# Side-chain replacements in a nanobody against a DUF1508 domain-containing protein

The target was a DUF1508 domain-containing protein from a Deltaproteobacteria bacterium.

Target sequence: MKVMKTNMEDRSRYRITDSHRNQTFVGELRKDRDTYAWTWKGHIDFTDGHNFEFASQRSFVTAVEAEDYLRRFACARIDNRLSTMQPNRL

Starting nanobody, numbered sequentially along the chain: QVQLVESGGGLVQAGGSLRLACIASGRTSDIDVAAWFRQAPGKEREFVAAILTFIGDPYYGESVKGRFTISRDNAKNTVYLQMNRLKPEDTAVYFCAAGSDFSGGVPDERSYSFWGQGTQVTVSS

Computed backbone of the complex, before any changes:
Amino acid sequence: MKVMKTNMEDRSRYRITDSHRNQTFVGELRKDRDTYAWTWKGHIDFTDGHNFEFASQRSFVTAVEAEDYLRRFACARIDNRLSTMQPNRL
Amino acid sequence: QVQLVESGGGLVQAGGSLRLACIASGRTSDIDVAAWFRQAPGKEREFVAAILTFIGDPYYGESVKGRFTISRDNAKNTVYLQMNRLKPEDTAVYFCAAGSDFSGGVPDERSYSFWGQGTQVTVSS
């Protein structure tokens, strides 16, 4: 984990980097200055050279909720791509 | 490379329901978002609902939230729009759309590279 969670309440913007099934994803999370809602954007770099850029399509009440969803979102996209790339042996 | 065919439109009385279907064919593995837009005569095309195919998250325009439900059957490459409590202002041609890059926003038409021909929905008072 690239971000320490003990000081999350003072943060208005931070970045995460992680991996899933050998695919790297990066996200930037931010709290809106006016609404205090959290949103995120980022990308996945696949080992075959493909890049998938993304942004949250809703907002979140807390950074914890936003980050948890971002991680689930990125992992789901990675799983989807890898399932469609499996070799056809027939 | 992707073809989209809508079905399920028709005439219905106000307060009624319709279910639209959009069947995708071709290279559907490249589709990350599917959506419905609608266009009434003389008006600009309006975002109705969208679903992210890889995680199943739905998104709705404000005028339909609570009344319409978008869903997907990935095994059938089909996206559905369940429309309940229909109103005369829902009268429009409904278009299915699909894309692979929604970083500019799900409601933005530029997120969608493939479009169906549309199906007419008419809600009588």

All structures and binding effects described here were computed, and none was measured.

## Trial 1: F54P

Binder F54, in CDR2, lay against the target's helical residues F73, A76, R77 and N80. With proline in its place, the design underperformed the reference, the starting nanobody, by a wide margin in silico. No reliable binding mode emerged, probably because proline cannot cover the same surface as an aromatic ring and also constrains the backbone.

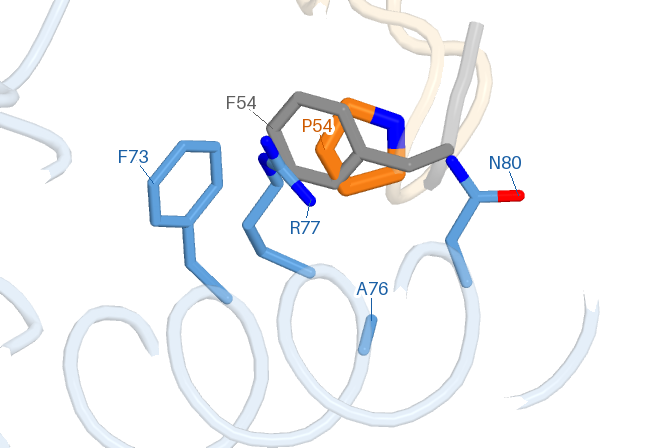
Binder F54P with target F73, A76, R77 and N80, showing the old side chain in gray, the new one in orange and the target in blue. Dashes in these pictures mark polar contacts in a single prediction; the text follows the consensus of the predictions, so the two can differ.

## Trial 2: D30E

D30, in the binder's CDR1, had no persistent contact with the target. Lengthening it to glutamate left the expected affinity about the same, and the reference was retained. E30 found no steady partner either. Elsewhere, binder D32 gained packing on target F52, while binder I55 and D57 stopped packing on target F73 and Y69, respectively.

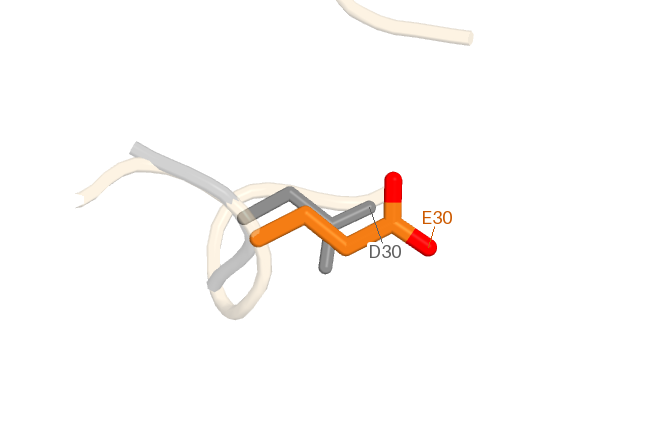
Binder D30E, with no target residue near enough to be drawn.

## Trial 3: I55V

The CDR2 residue I55 rested on target F73 and A76. Valine was expected to reduce affinity sharply, and the complex could not be modelled with confidence. Valine is only one carbon smaller, so the full reach of isoleucine appeared to matter on this helix.

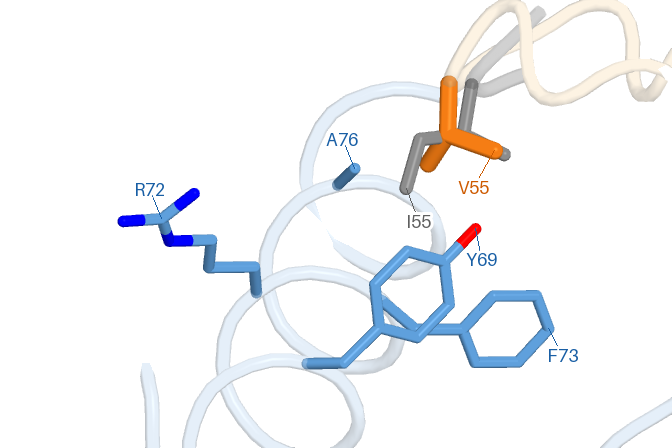
Binder I55V beside target Y69, R72, F73 and A76.

## Trial 4: G105P

Binder G105, in CDR3, only grazed target Q57. The proline variant underperformed in silico. P105 still grazed that glutamine, but the nanobody shifted, and binder S29, D32 and F102 lost their packing on target T84, R77 and F52, respectively. A rigid proline may have disturbed a loop shape that glycine allowed.

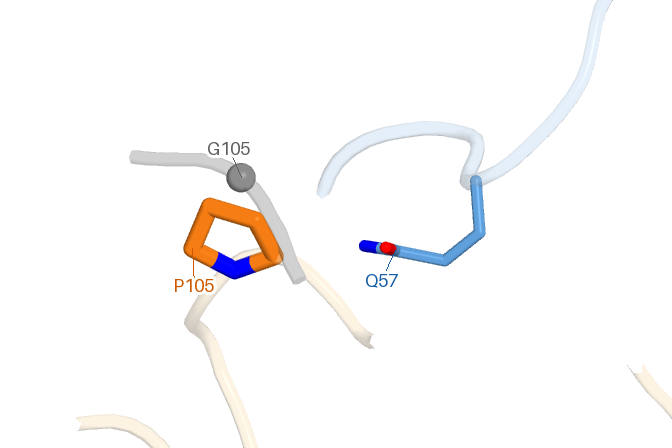
Binder G105P next to target Q57.

## Trial 5: D57N

In CDR2, binder D57 hydrogen-bonded to target Y69 and packed against it. Its replacement by asparagine was expected to reduce affinity greatly, and no dependable pose was found. The two side chains are similar in size, which suggested that the charged carboxylate, a stronger acceptor for a tyrosine hydroxyl, was the important feature.

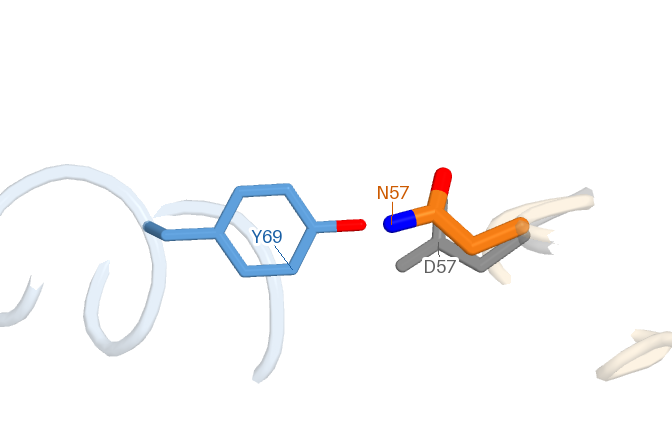
Binder D57N near target Y69, with the variant superimposed on the reference pose.

## Trial 6: F54A

This replacement trimmed binder F54, which spanned target F73, A76, R77 and N80, to a methyl group. In silico, the variant severely underperformed the reference and had no well-defined placement. Since alanine imposes none of proline's backbone constraints, loss of the ring was the likely common cause.

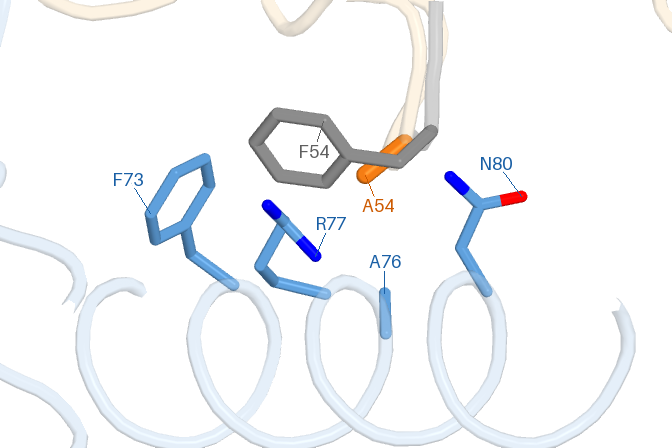
Binder F54A facing target F73, A76, R77 and N80.

## Trial 7: S103L

S103, in the binder's CDR3, made only glancing contact with the target's strand residues E53 and A55. The leucine variant outperformed the reference in silico. L103 packed against target E53, F54 and A55, so the larger nonpolar side chain probably buried strand surface that serine had left exposed. S103L was carried forward, and this design became the reference.

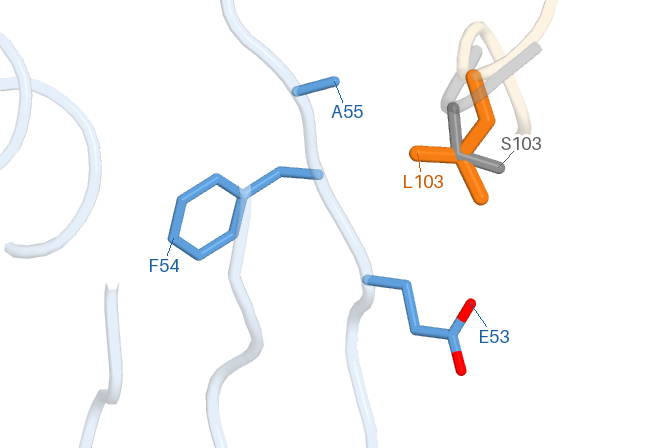
Binder S103L alongside target E53, F54 and A55.

## Trial 8: D30E

D30E was next made in the design carrying L103, where binder D30 still lacked a steady target partner. Expected affinity was essentially unchanged, and the replacement was not kept. E30 again formed no lasting contact, although binder N77 gained packing on target L90.

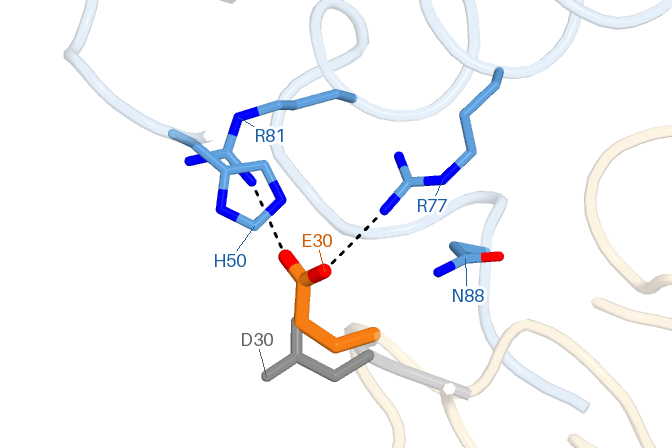
Binder D30E in the vicinity of target H50, R77, R81 and N88.

## Trial 9: V106Y

The CDR3 residue V106 packed on target Q57 and formed a backbone hydrogen bond with it. Tyrosine here was expected to reduce affinity substantially. Y106 preserved both interactions, so the contacts did not explain the result. One possibility was that the bulky ring suited the loop less well than compact valine.

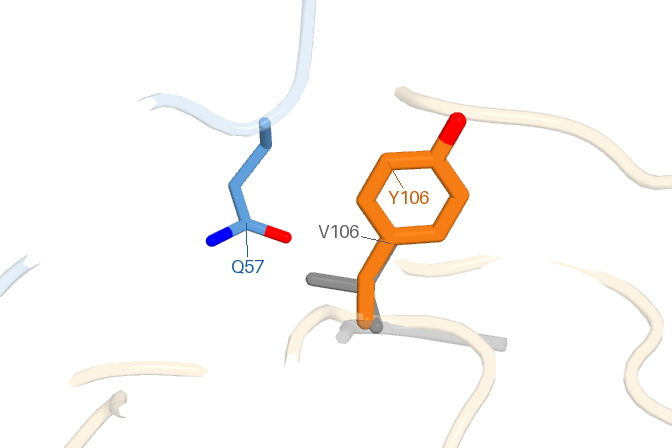
Binder V106Y next to target Q57.

## Trial 10: S29T

In the reference, binder S29 of CDR1 just brushed target T84. Threonine performed about equally in silico and was not adopted. T29 had no consistent target contact, suggesting that this peripheral touch contributed little.

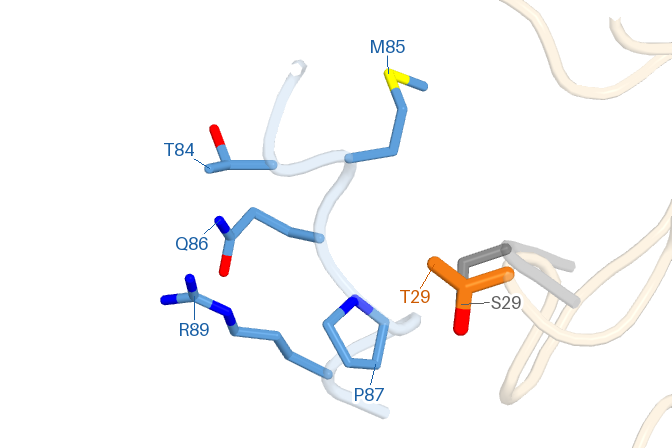
Binder S29T near target T84, M85, Q86, P87 and R89.

## Trial 11: I55G

This replacement removed the side chain of binder I55, which now packed on target A76. The design underperformed heavily in silico and yielded no trustworthy pose. As with valine, lost nonpolar contact with the helix was a plausible cause, and glycine may also have loosened CDR2.

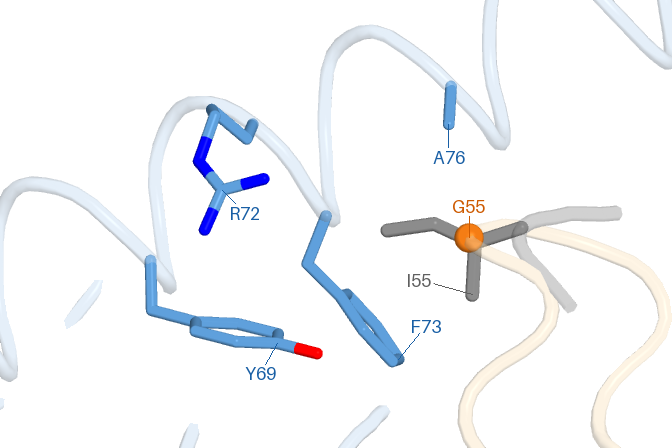
Binder I55G, overlaid on the reference pose, with target Y69, R72, F73 and A76.

## Trial 12: V106N

Binder V106, which engaged target Q57 through packing and a backbone hydrogen bond, was changed to a polar residue of similar size. A large reduction in affinity was expected, and the nanobody's placement became uncertain. Taken with the tyrosine result, this suggested that the position needed a side chain that was both compact and nonpolar.

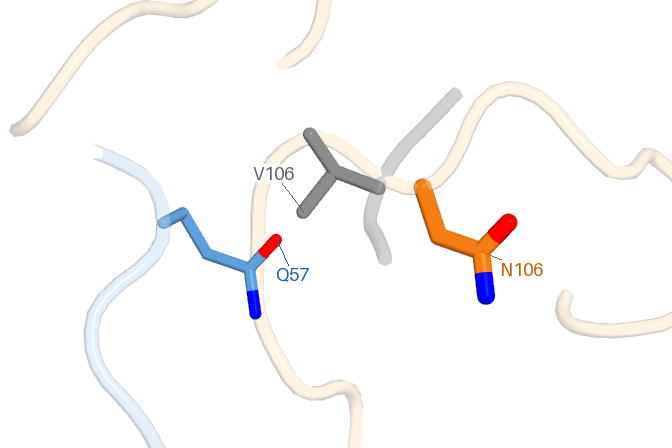
Binder V106N beside target Q57.

## Trial 13: F54L

In the reference, binder F54 contacted target F52 as well as F73, A76, R77 and N80. Leucine greatly underperformed phenylalanine in silico, with no convincing pose. Hydrophobicity alone therefore seemed insufficient, and the site probably required the breadth and flatness of the ring.

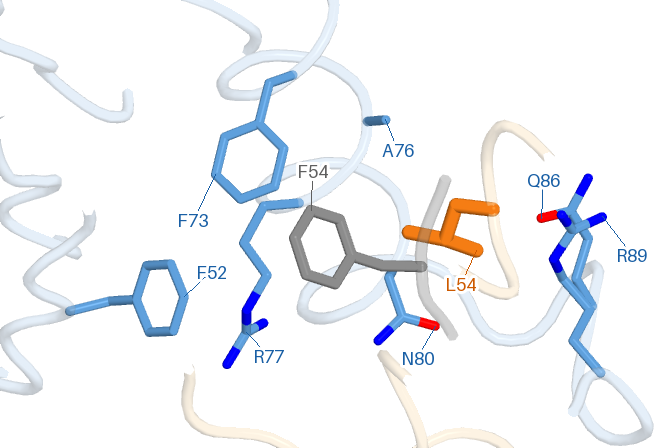
Binder F54L among target F52, F73, A76, R77, N80, Q86 and R89.

## Trial 14: F102L

Binder F102, in CDR3, packed on target F52, Q57 and F73 and made a backbone hydrogen bond to Q57. Leucine was expected to enhance affinity. L102 gave up the packing on Q57 but kept the other interactions and added a backbone-to-backbone hydrogen bond with target A55. Binder G104 also gained a backbone hydrogen bond to target Q57.

The smaller side chain may have let CDR3 settle closer to the strand while still covering both target phenylalanines. The design carrying F102L + S103L became the reference.

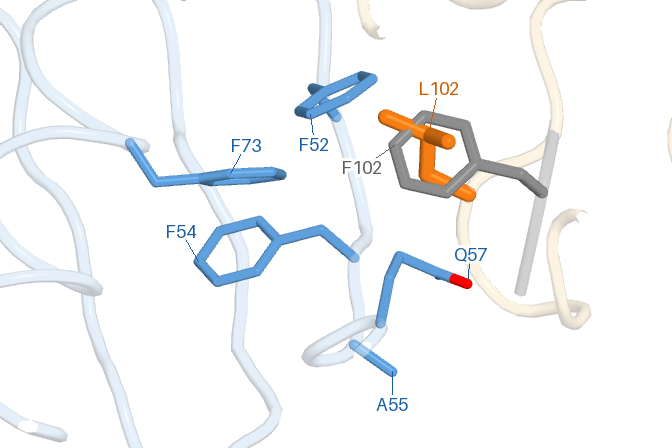
Binder F102L with target F52, F54, A55, Q57 and F73.

## Trial 15: I55V

I55V was made in the new reference, where binder I55 still lay against target A76. The variant underperformed markedly in silico. V55 scarcely reached that alanine, supporting the inference that this position depended on side-chain length.

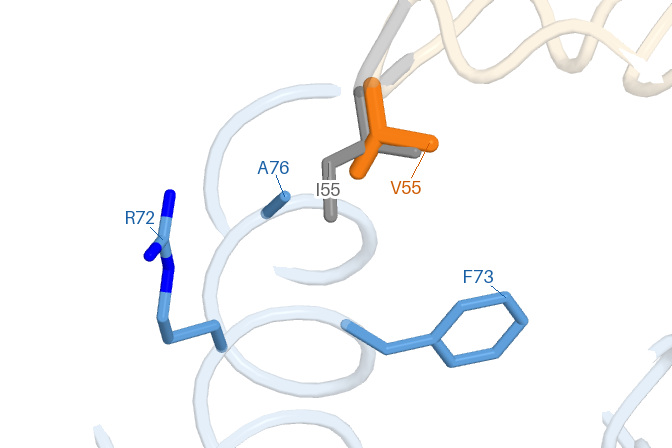
Binder I55V opposite target R72, F73 and A76.

## Trial 16: S113G

S113, late in the binder's CDR3, had no stable contact with the target. Glycine was expected to leave affinity roughly unchanged, and the reference stood. G113 likewise had no steady partner, so the serine side chain appeared dispensable.

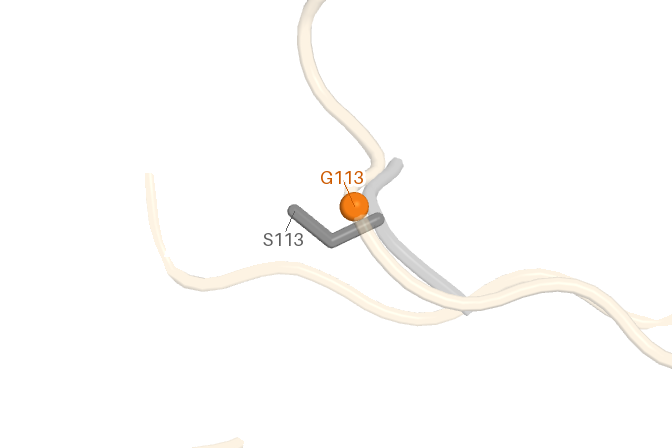
Binder S113G, with no target residue within drawing range.

## Trial 17: F54R

Arginine replaced binder F54 at its site on target F73, A76, R77 and N80. Affinity was expected to be much reduced, and no credible complex was obtained. Like the other replacements here, arginine lacked the aromatic ring, and its positive charge may also have been unfavorable near target R77.

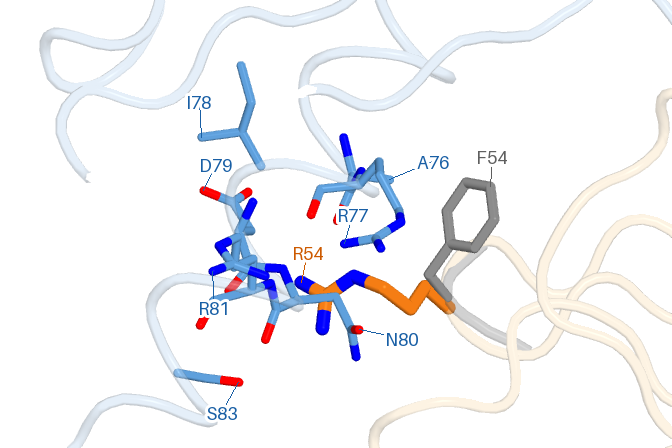
Binder F54R, superimposed on the reference pose, near target residues including A76, R77, N80 and R81.

## Trial 18: S100D

Binder S100, in CDR3, lightly touched target F52. Aspartate roughly matched the reference in silico and was not carried forward. D100 made the same marginal contact, so the added charge probably found little to interact with.

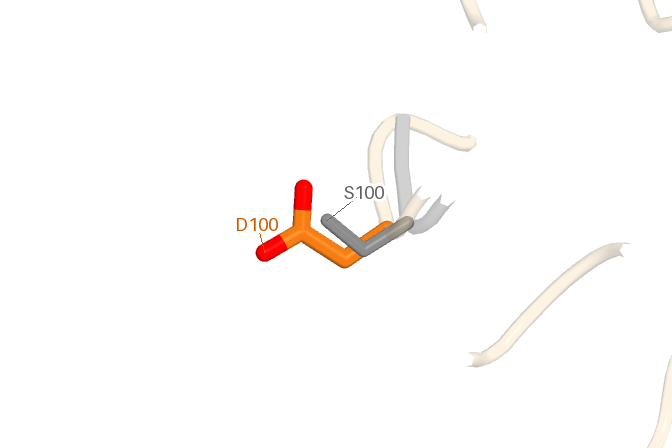
Binder S100D, with no target residue close enough to appear.

## Final design

The best design carried F102L + S103L. It outperformed the starting nanobody by a large margin in silico, and its interface was predicted with confidence.

Final sequence: QVQLVESGGGLVQAGGSLRLACIASGRTSDIDVAAWFRQAPGKEREFVAAILTFIGDPYYGESVKGRFTISRDNAKNTVYLQMNRLKPEDTAVYFCAAGSDLLGGVPDERSYSFWGQGTQVTVSS

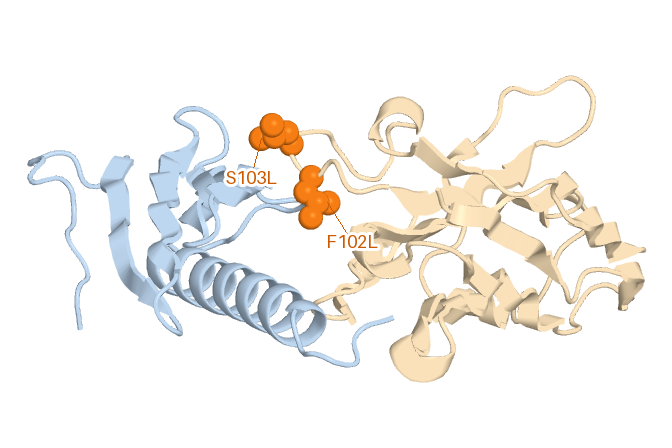
The final complex, with the target in pale blue, the binder in pale orange and the side chains changed by F102L + S103L as orange spheres.

## What the predictions favor

On the target's helical surface, the predictions favored keeping CDR2 intact. Binder position 54 needed phenylalanine across target F73, A76, R77 and N80, position 55 needed the reach of isoleucine toward target A76, and position 57 needed aspartate facing target Y69. Binder L52 on target F73, binder Y59 on target Q57 and a salt bridge from binder D32 to target R77 also formed part of the modelled interface, but were not varied.

Along the target's F52–A55 strand and the Q57 loop, the predictions favored leucines in CDR3. Binder L102 covered target F52 and F73 while allowing backbone hydrogen bonds to A55 and Q57, and binder L103 packed on target E53 and F54. Flexible glycine was preferred at binder position 105, and compact, nonpolar valine at 106, against target Q57.

The changes to avoid were removing the ring at binder position 54, shortening 55, neutralizing 57, placing proline at 105, and making 106 bulky or polar. The replacements tried at binder positions 29, 30, 100 and 113, which had little or no target contact, made little predicted difference.